Substitutions in a minibinder against an archaeal HAD-IIIA family hydrolase

An arginine stands at the head of a largely hydrophobic helical stretch near the C-terminus of the target, an archaeal HAD-IIIA family hydrolase or a domain of one. A 78-residue minibinder, with two helices joined by an acidic loop, was modelled against this site. All structures and outcomes here were computed, and none was confirmed by experiment.

Target sequence: MKKYFPDYSFNTVIDIDEKIFKTKKLLIFDIDNTLFYPETTKIDPKTQVWFKKISKKYKTICISNSKTIKQREASIKKSLNCELFITGLRKPSKELFNKVKKKYKVKSKDIVTIGDFYFTDVLFAKKNNATAILLKPFAPSENIRVSIGRLIDNTIINFLTIFIKG

Starting binder: MTRRERLEELYERFLELFGSAGALYHYVMYGDDDDDDDDDDDEYAGVTFTPEEIAEKLRRFRRLNADIIEFLFDDDDD

The two are predicted to dock like this:
Amino acid sequence: MKKYFPDYSFNTVIDIDEKIFKTKKLLIFDIDNTLFYPETTKIDPKTQVWFKKISKKYKTICISNSKTIKQREASIKKSLNCELFITGLRKPSKELFNKVKKKYKVKSKDIVTIGDFYFTDVLFAKKNNATAILLKPFAPSENIRVSIGRLIDNTIINFLTIFIKG
Amino acid sequence: MTRRERLEELYERFLELFGSAGALYHYVMYGDDDDDDDDDDDEYAGVTFTPEEIAEKLRRFRRLNADIIEFLFDDDDD
Repeated sequence: MKKYFPDYSFNTVIDIDEKIFKTKKLLIFDIDNTLFYPETTKIDPKTQVWFKKISKKYKTICISNSKTIKQREASIKKSLNCELFITGLRKPSKELFNKVKKKYKVKSKDIVTIGDFYFTDVLFAKKNNATAILLKPFAPSENIRVSIGRLIDNTIINFLTIFIKG
Repeated sequence: MTRRERLEELYERFLELFGSAGALYHYVMYGDDDDDDDDDDDEYAGVTFTPEEIAEKLRRFRRLNADIIEFLFDDDDD
């Protein structure tokens, strides 16, 4: 059970202790509720400034499970100057993780994932022996599907919190 | 009930739901999109749930989540 815990938790990307990144060769960011408001091209200016700073210092890519990621790609790249890794596969797929390792020539220990969902971002890292940073979502759930997914995700996180706090 | 007994009950309920939680999450989030042919390589491919199964699991998740939150904020802080 402890193997599948997030290694770190923060409220937002700006709050991340940058020392975590110093041992990493690749940072993998989620898009929605991590950098952008879900399913939009809207980003908080403070987050945008932070990401541009981090991406100059560390190798970064973005991976999204969103169906609209292809439609938003140009605007996201313009806003963040980021590399989107689009494959048609979804986190936490092991095949997707292996494609990342192959393309960027990194080991699992060199990777940290940053995102707001346990069943996607945290498991993507922990199932593959990488580091996981869990964030809090900063936008309200945008539809019933996301609200249901968030309930399932929160139940798991809250249960795991019993063992972290005790 | 003792705090240990309450935790053991939550753990049993959690284990019962956890076995399908990932599959349910992905089905709810992605499973009925019209253009899902790119998802065939997903680790949850082929797993489906009926509306009745979804409703029942959601009731159990909602109840369990609420009970976990209550457990976390119990008066052990006294």

Each mutant was made from, and compared with, the best design so far, called the incumbent.

1. D33->E + R62->I had no appreciable consequence for predicted binding. In the binder's loop, D33 had touched target K67 and formed a salt bridge with target R145; the longer glutamate paired with K67 instead. In helix 2, isoleucine met target L151 as arginine had. The starting design remained the incumbent.

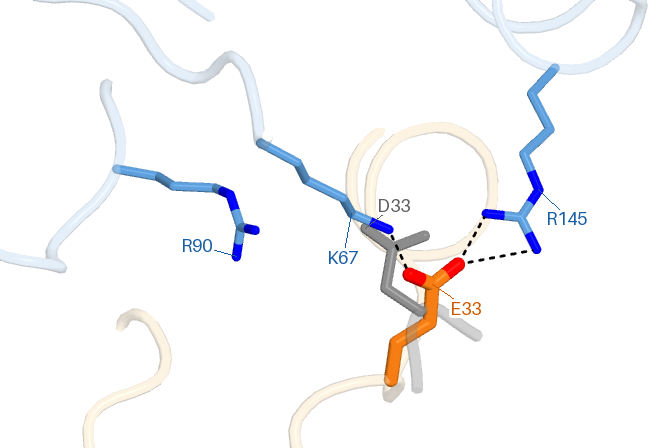
D33->E beside target K67, R90 and R145, with the old side chain gray, the new one orange and target residues blue. These views use one predicted model apiece and draw its polar contacts as dashes; the text follows the consensus of the predictions, so the two can differ.

2. What D38->I did was strengthen predicted binding. The loop aspartate had made no steady contact, whereas isoleucine lay against target G88 and R90. A branched hydrocarbon can cover backbone and the aliphatic stem of an arginine, which probably gave the loop a foothold. This mutant became the incumbent.

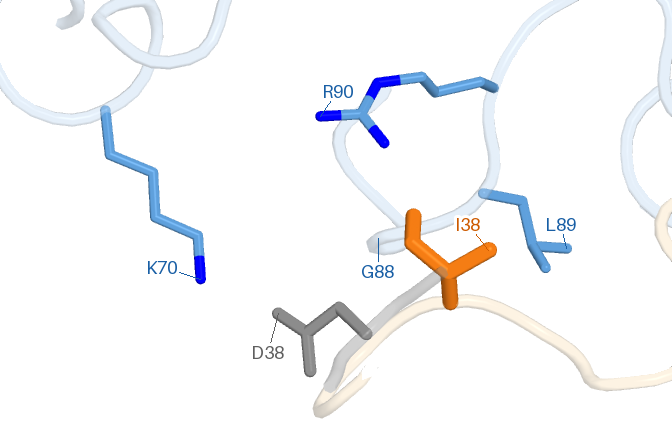
D38->I with target K70, G88, L89 and R90.

3. With F71->P, the binder was predicted to bind far more loosely. F71, in helix 2, had rested on target I162, and the mutant could not be placed reliably. Proline removes the aromatic ring and cannot donate a backbone hydrogen bond, so it may have disturbed both packing and helix. It was discarded.

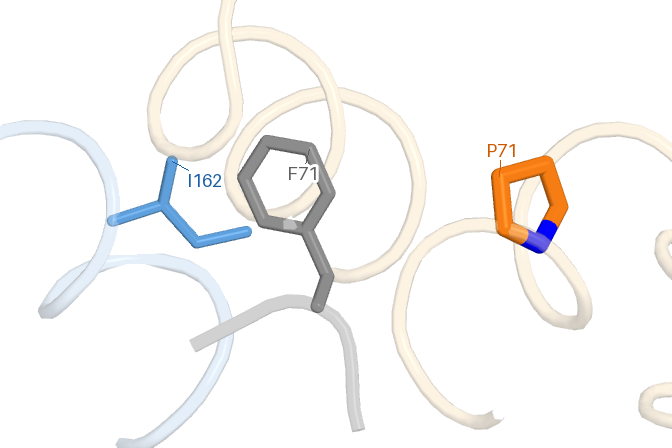
F71->P near target I162, with the mutant laid onto the earlier design's pose.

4. When L64->F was made, binding was expected to be much poorer. The ring kept this helix 2 position against target T155 and also reached F159, but binder F61 lost target L151 and binder L72 lost target T161. The extra bulk probably shifted the helix, and leucine was retained.

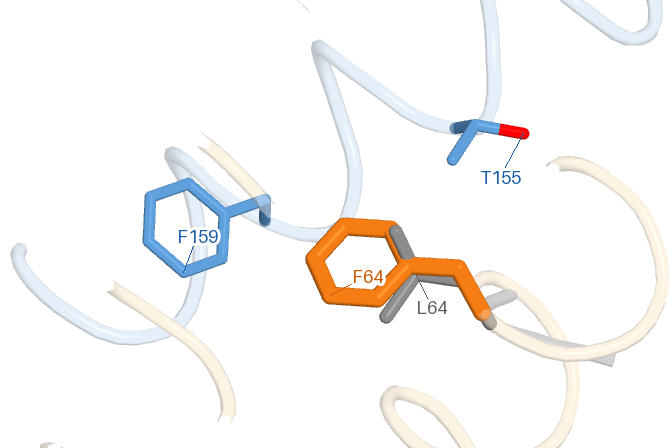
L64->F with target T155 and F159.

5. The computed consequence of L72->Y was a large loss of binding. Leucine, late in helix 2, had touched target T161 and I162. Tyrosine kept T161 and hydrogen-bonded to target K165, but left I162. An exposed hydrogen bond was apparently poor compensation for hydrophobic packing, and the incumbent stood.

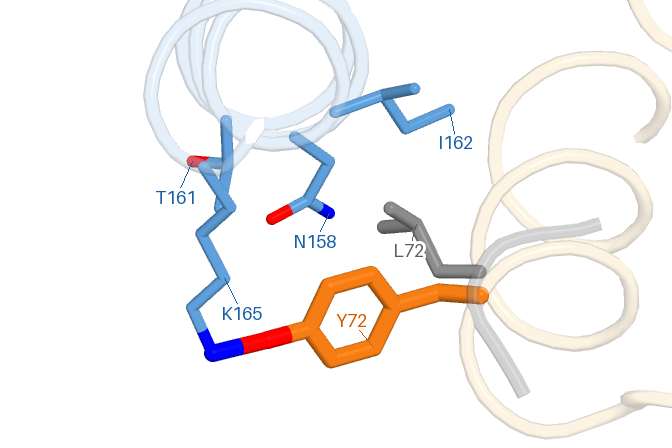
L72->Y with target N158, T161, I162 and K165.

6. Y11->F left predicted binding essentially as it was. Either ring in helix 1 lay against target F159, suggesting that the hydroxyl contributed little. With nothing gained, tyrosine stayed.

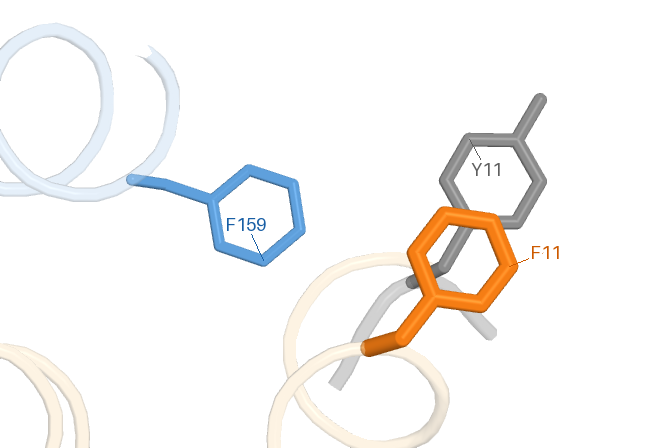
Y11->F beside target F159.

7. The M29->Y mutant was modelled as a far weaker binder. Methionine, in helix 1, had fitted among target F117, V146 and G149. Tyrosine kept V146 and reached R145, with a backbone hydrogen bond there, but gave up F117 and G149. A flexible chain probably follows the surface beside a glycine better than a rigid ring does. M29 was kept.

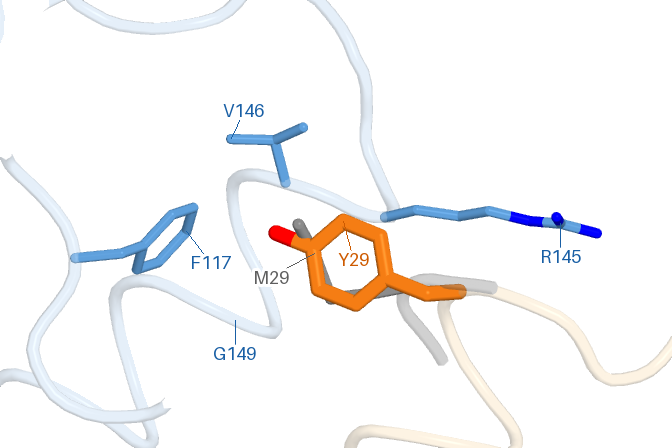
M29->Y with target F117, R145, V146 and G149.

8. Once V28->Q was introduced, expected binding fell sharply. Valine in helix 1 had nestled against target R145 and I148, with a backbone hydrogen bond to R145. The mutant yielded no trustworthy complex, plausibly because a longer, polar side chain suited this close, greasy contact badly. It was dropped.

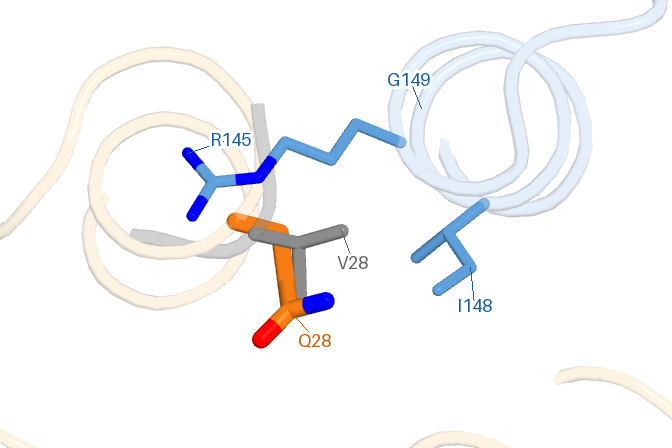
V28->Q with target R145, I148 and G149.

9. D34->Y made no real difference to predicted complex formation. The loop aspartate had only grazed target K67, and tyrosine only grazed R90, so the position seemed peripheral. A new hydrogen bond from binder H26 to the backbone of target F119 brought no evident benefit, and the incumbent was unchanged.

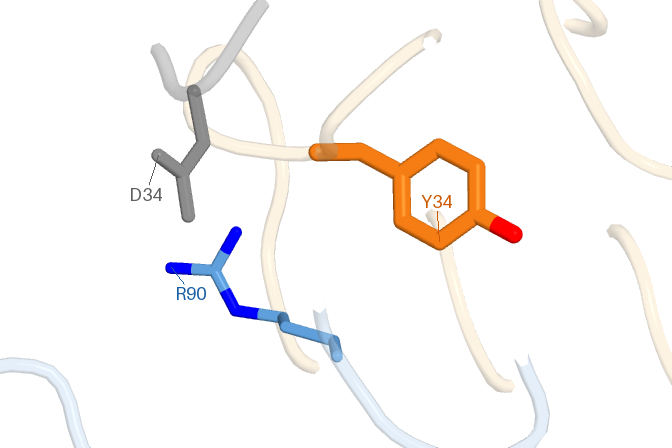
D34->Y near target R90, with the old binder laid onto the new pose.

10. Together, Y30->F + L58->A reduced predicted binding. Phenylalanine in helix 1 still touched target N65 and R90 but lacked the tyrosine's hydrogen bond to that asparagine. Alanine in helix 2 still met target I148, with less hydrocarbon to offer. Either change could have been responsible, and neither was kept.

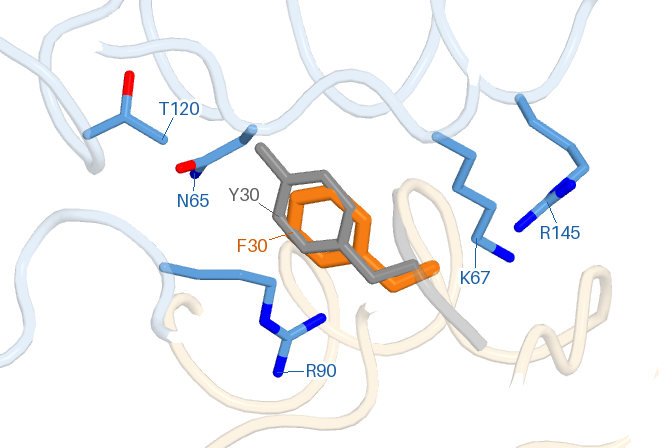
Y30->F with target N65, K67, R90, T120 and R145.

11. With Y30->Q alone, the modelled complex was far weaker. Glutamine left target N65 and R90 and merely brushed R145, while neighbouring binder M29 lost target F117 and G149. Polarity alone was evidently insufficient; the ring probably braced this end of helix 1. Tyrosine was retained.

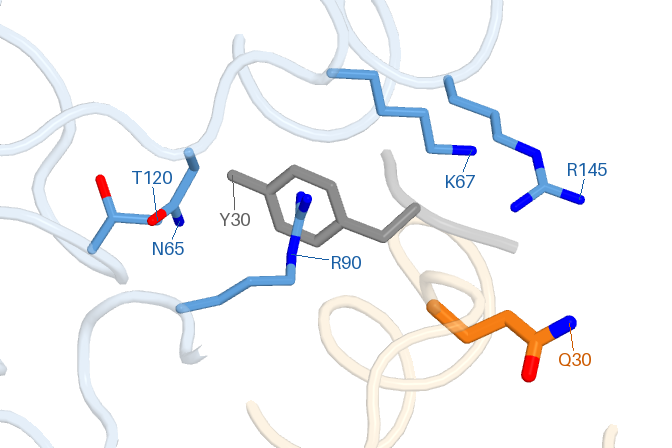
Y30->Q with target N65, K67, R90, T120 and R145.

12. When D39->I + R62->A were made, binding was expected to be better. In the loop, D39 had scarcely reached target L89; isoleucine settled against it and formed a backbone-to-backbone hydrogen bond with target G88, which binder I38 no longer touched. Binder D33 gained a salt bridge with target R90, and binder D41 drew away from the like charge of target E95. In helix 2, alanine nearly lost the arginine's contact with target L151. Better seating of the loop was a plausible cause, although neither substitution was tested alone. Both entered the incumbent.

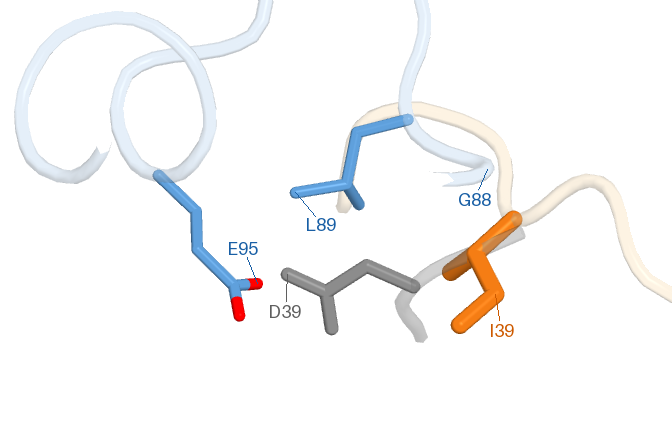
D39->I with target G88, L89 and E95.

13. The predicted consequence of F18->E was a gain in binding. Phenylalanine in helix 1 had leaned on target I156, which glutamate hardly reached, and binder D32 lost a contact with target R145. The contacts did not explain the improvement. This mutant became the incumbent.

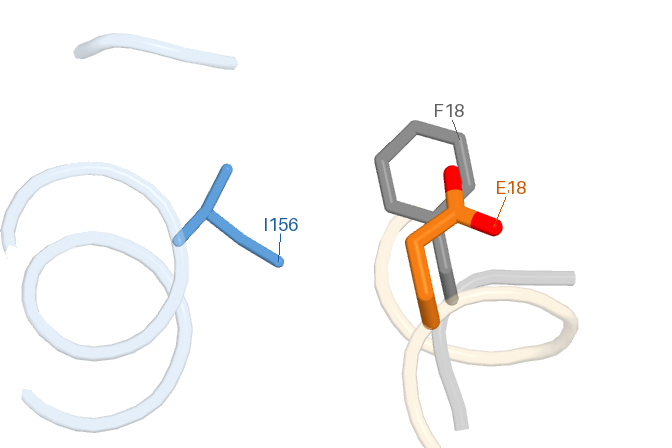
F18->E near target I156.

14. R63->S left computed binding about where it was. Neither side chain at this helix 2 position made steady contact with the target, so the lost charge probably mattered little. The substitution was not carried forward.

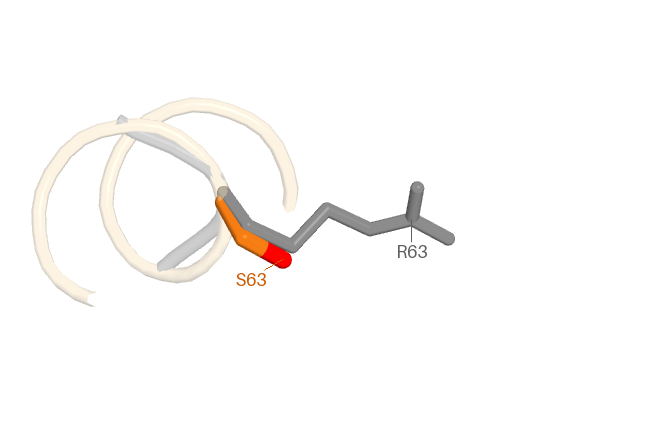
R63->S, with no target residue close enough to be drawn.

15. Carrying L58->F + F61->K, the binder was predicted to hold the target far more loosely. In helix 2, L58 had met target I148 while F61 covered L151, I152 and T155. No dependable arrangement emerged for the mutant. Crowding at position 58, a charge in a hydrophobic patch at 61, or both could have been the cause. The pair was rejected.

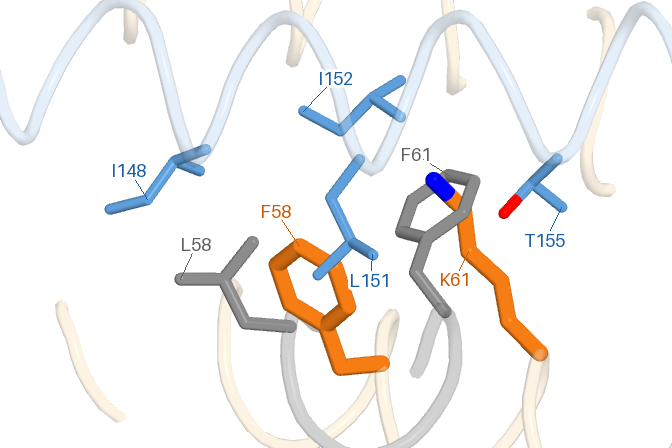
L58->F + F61->K with target I148, L151, I152 and T155.

16. With F61->L, binding was expected to be much poorer. Leucine preserved contact with target I152 and T155 but not L151, and binder A21 lost target F119. Since even a hydrophobic replacement was costly, the breadth of the ring probably mattered. F61 stayed.

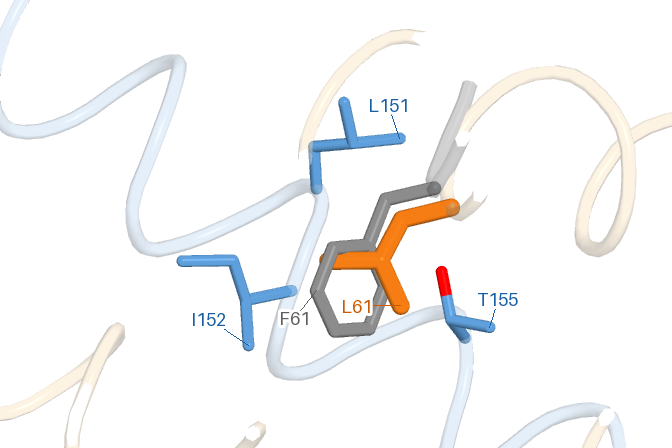
F61->L with target L151, I152 and T155.

17. L24->Y + Y30->W, both in helix 1, brought a loss in predicted binding. Tyrosine met target I152 as leucine had. Tryptophan kept contact with target N65 and R90 but made no hydrogen bond. Every replacement of Y30 had lost that bond, which suggested that it mattered, though added bulk at position 24 may also have hurt here. Neither substitution was kept.

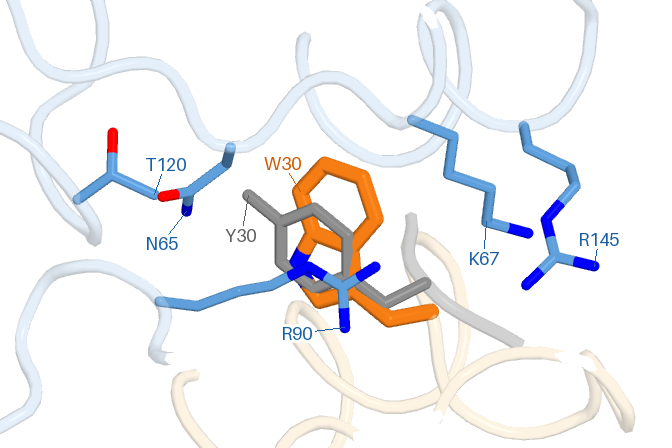
Y30->W with target N65, K67, R90, T120 and R145.

18. What L15->E did was improve predicted binding. Leucine in helix 1 had no steady partner, whereas glutamate formed a salt bridge with target K3. Binder F14 also reached K3, binder E18 met target M1, and binder L7 gained target F163. Charge pairing probably drew the target's N-terminus against the helix, and the mutant became the incumbent.

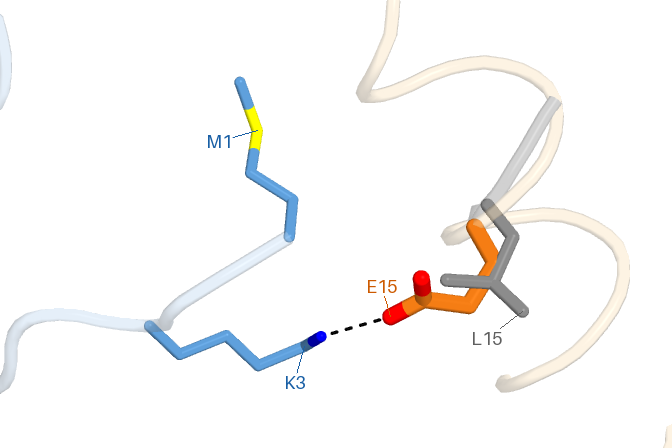
L15->E with target M1 and K3.

The best design overall carried L15->E + F18->E + D38->I + D39->I + R62->A. It was predicted to bind far better than the starting design, with a confidently modelled interface in which E18 also paired with target K3.

Final binder: MTRRERLEELYERFEELEGSAGALYHYVMYGDDDDDDIIDDDEYAGVTFTPEEIAEKLRRFARLNADIIEFLFDDDDD

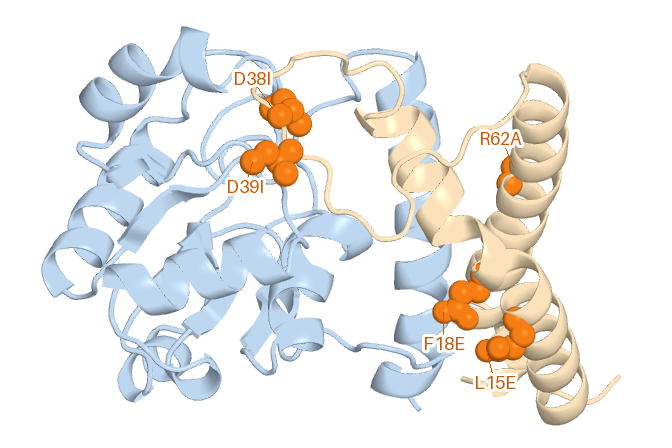
The final complex, with the target pale blue, the binder pale orange and side chains that differ from the start shown as orange spheres.

The predictions favored closely fitted hydrophobic side chains along the target's helical stretch from R145 to F163. On the binder, this meant valine at 28, flexible methionine at 29, a broad ring at 61, leucines at 64 and 72, and phenylalanine rather than proline at 71. Position 30 did best with tyrosine, offering both a ring against target R90 and a hydroxyl for target N65, while either ring tested served at 11.

Around that core, the predictions favored isoleucines at binder 38 and 39, beside the target's G88 to R90 loop, and glutamates at 15 and 18, near target K3. Binder positions 34 and 63 appeared indifferent to the changes tried. The changes to avoid were larger rings at 29, 64 and 72, glutamine at 28 or 30, a smaller side chain at 61, and proline within helix 2.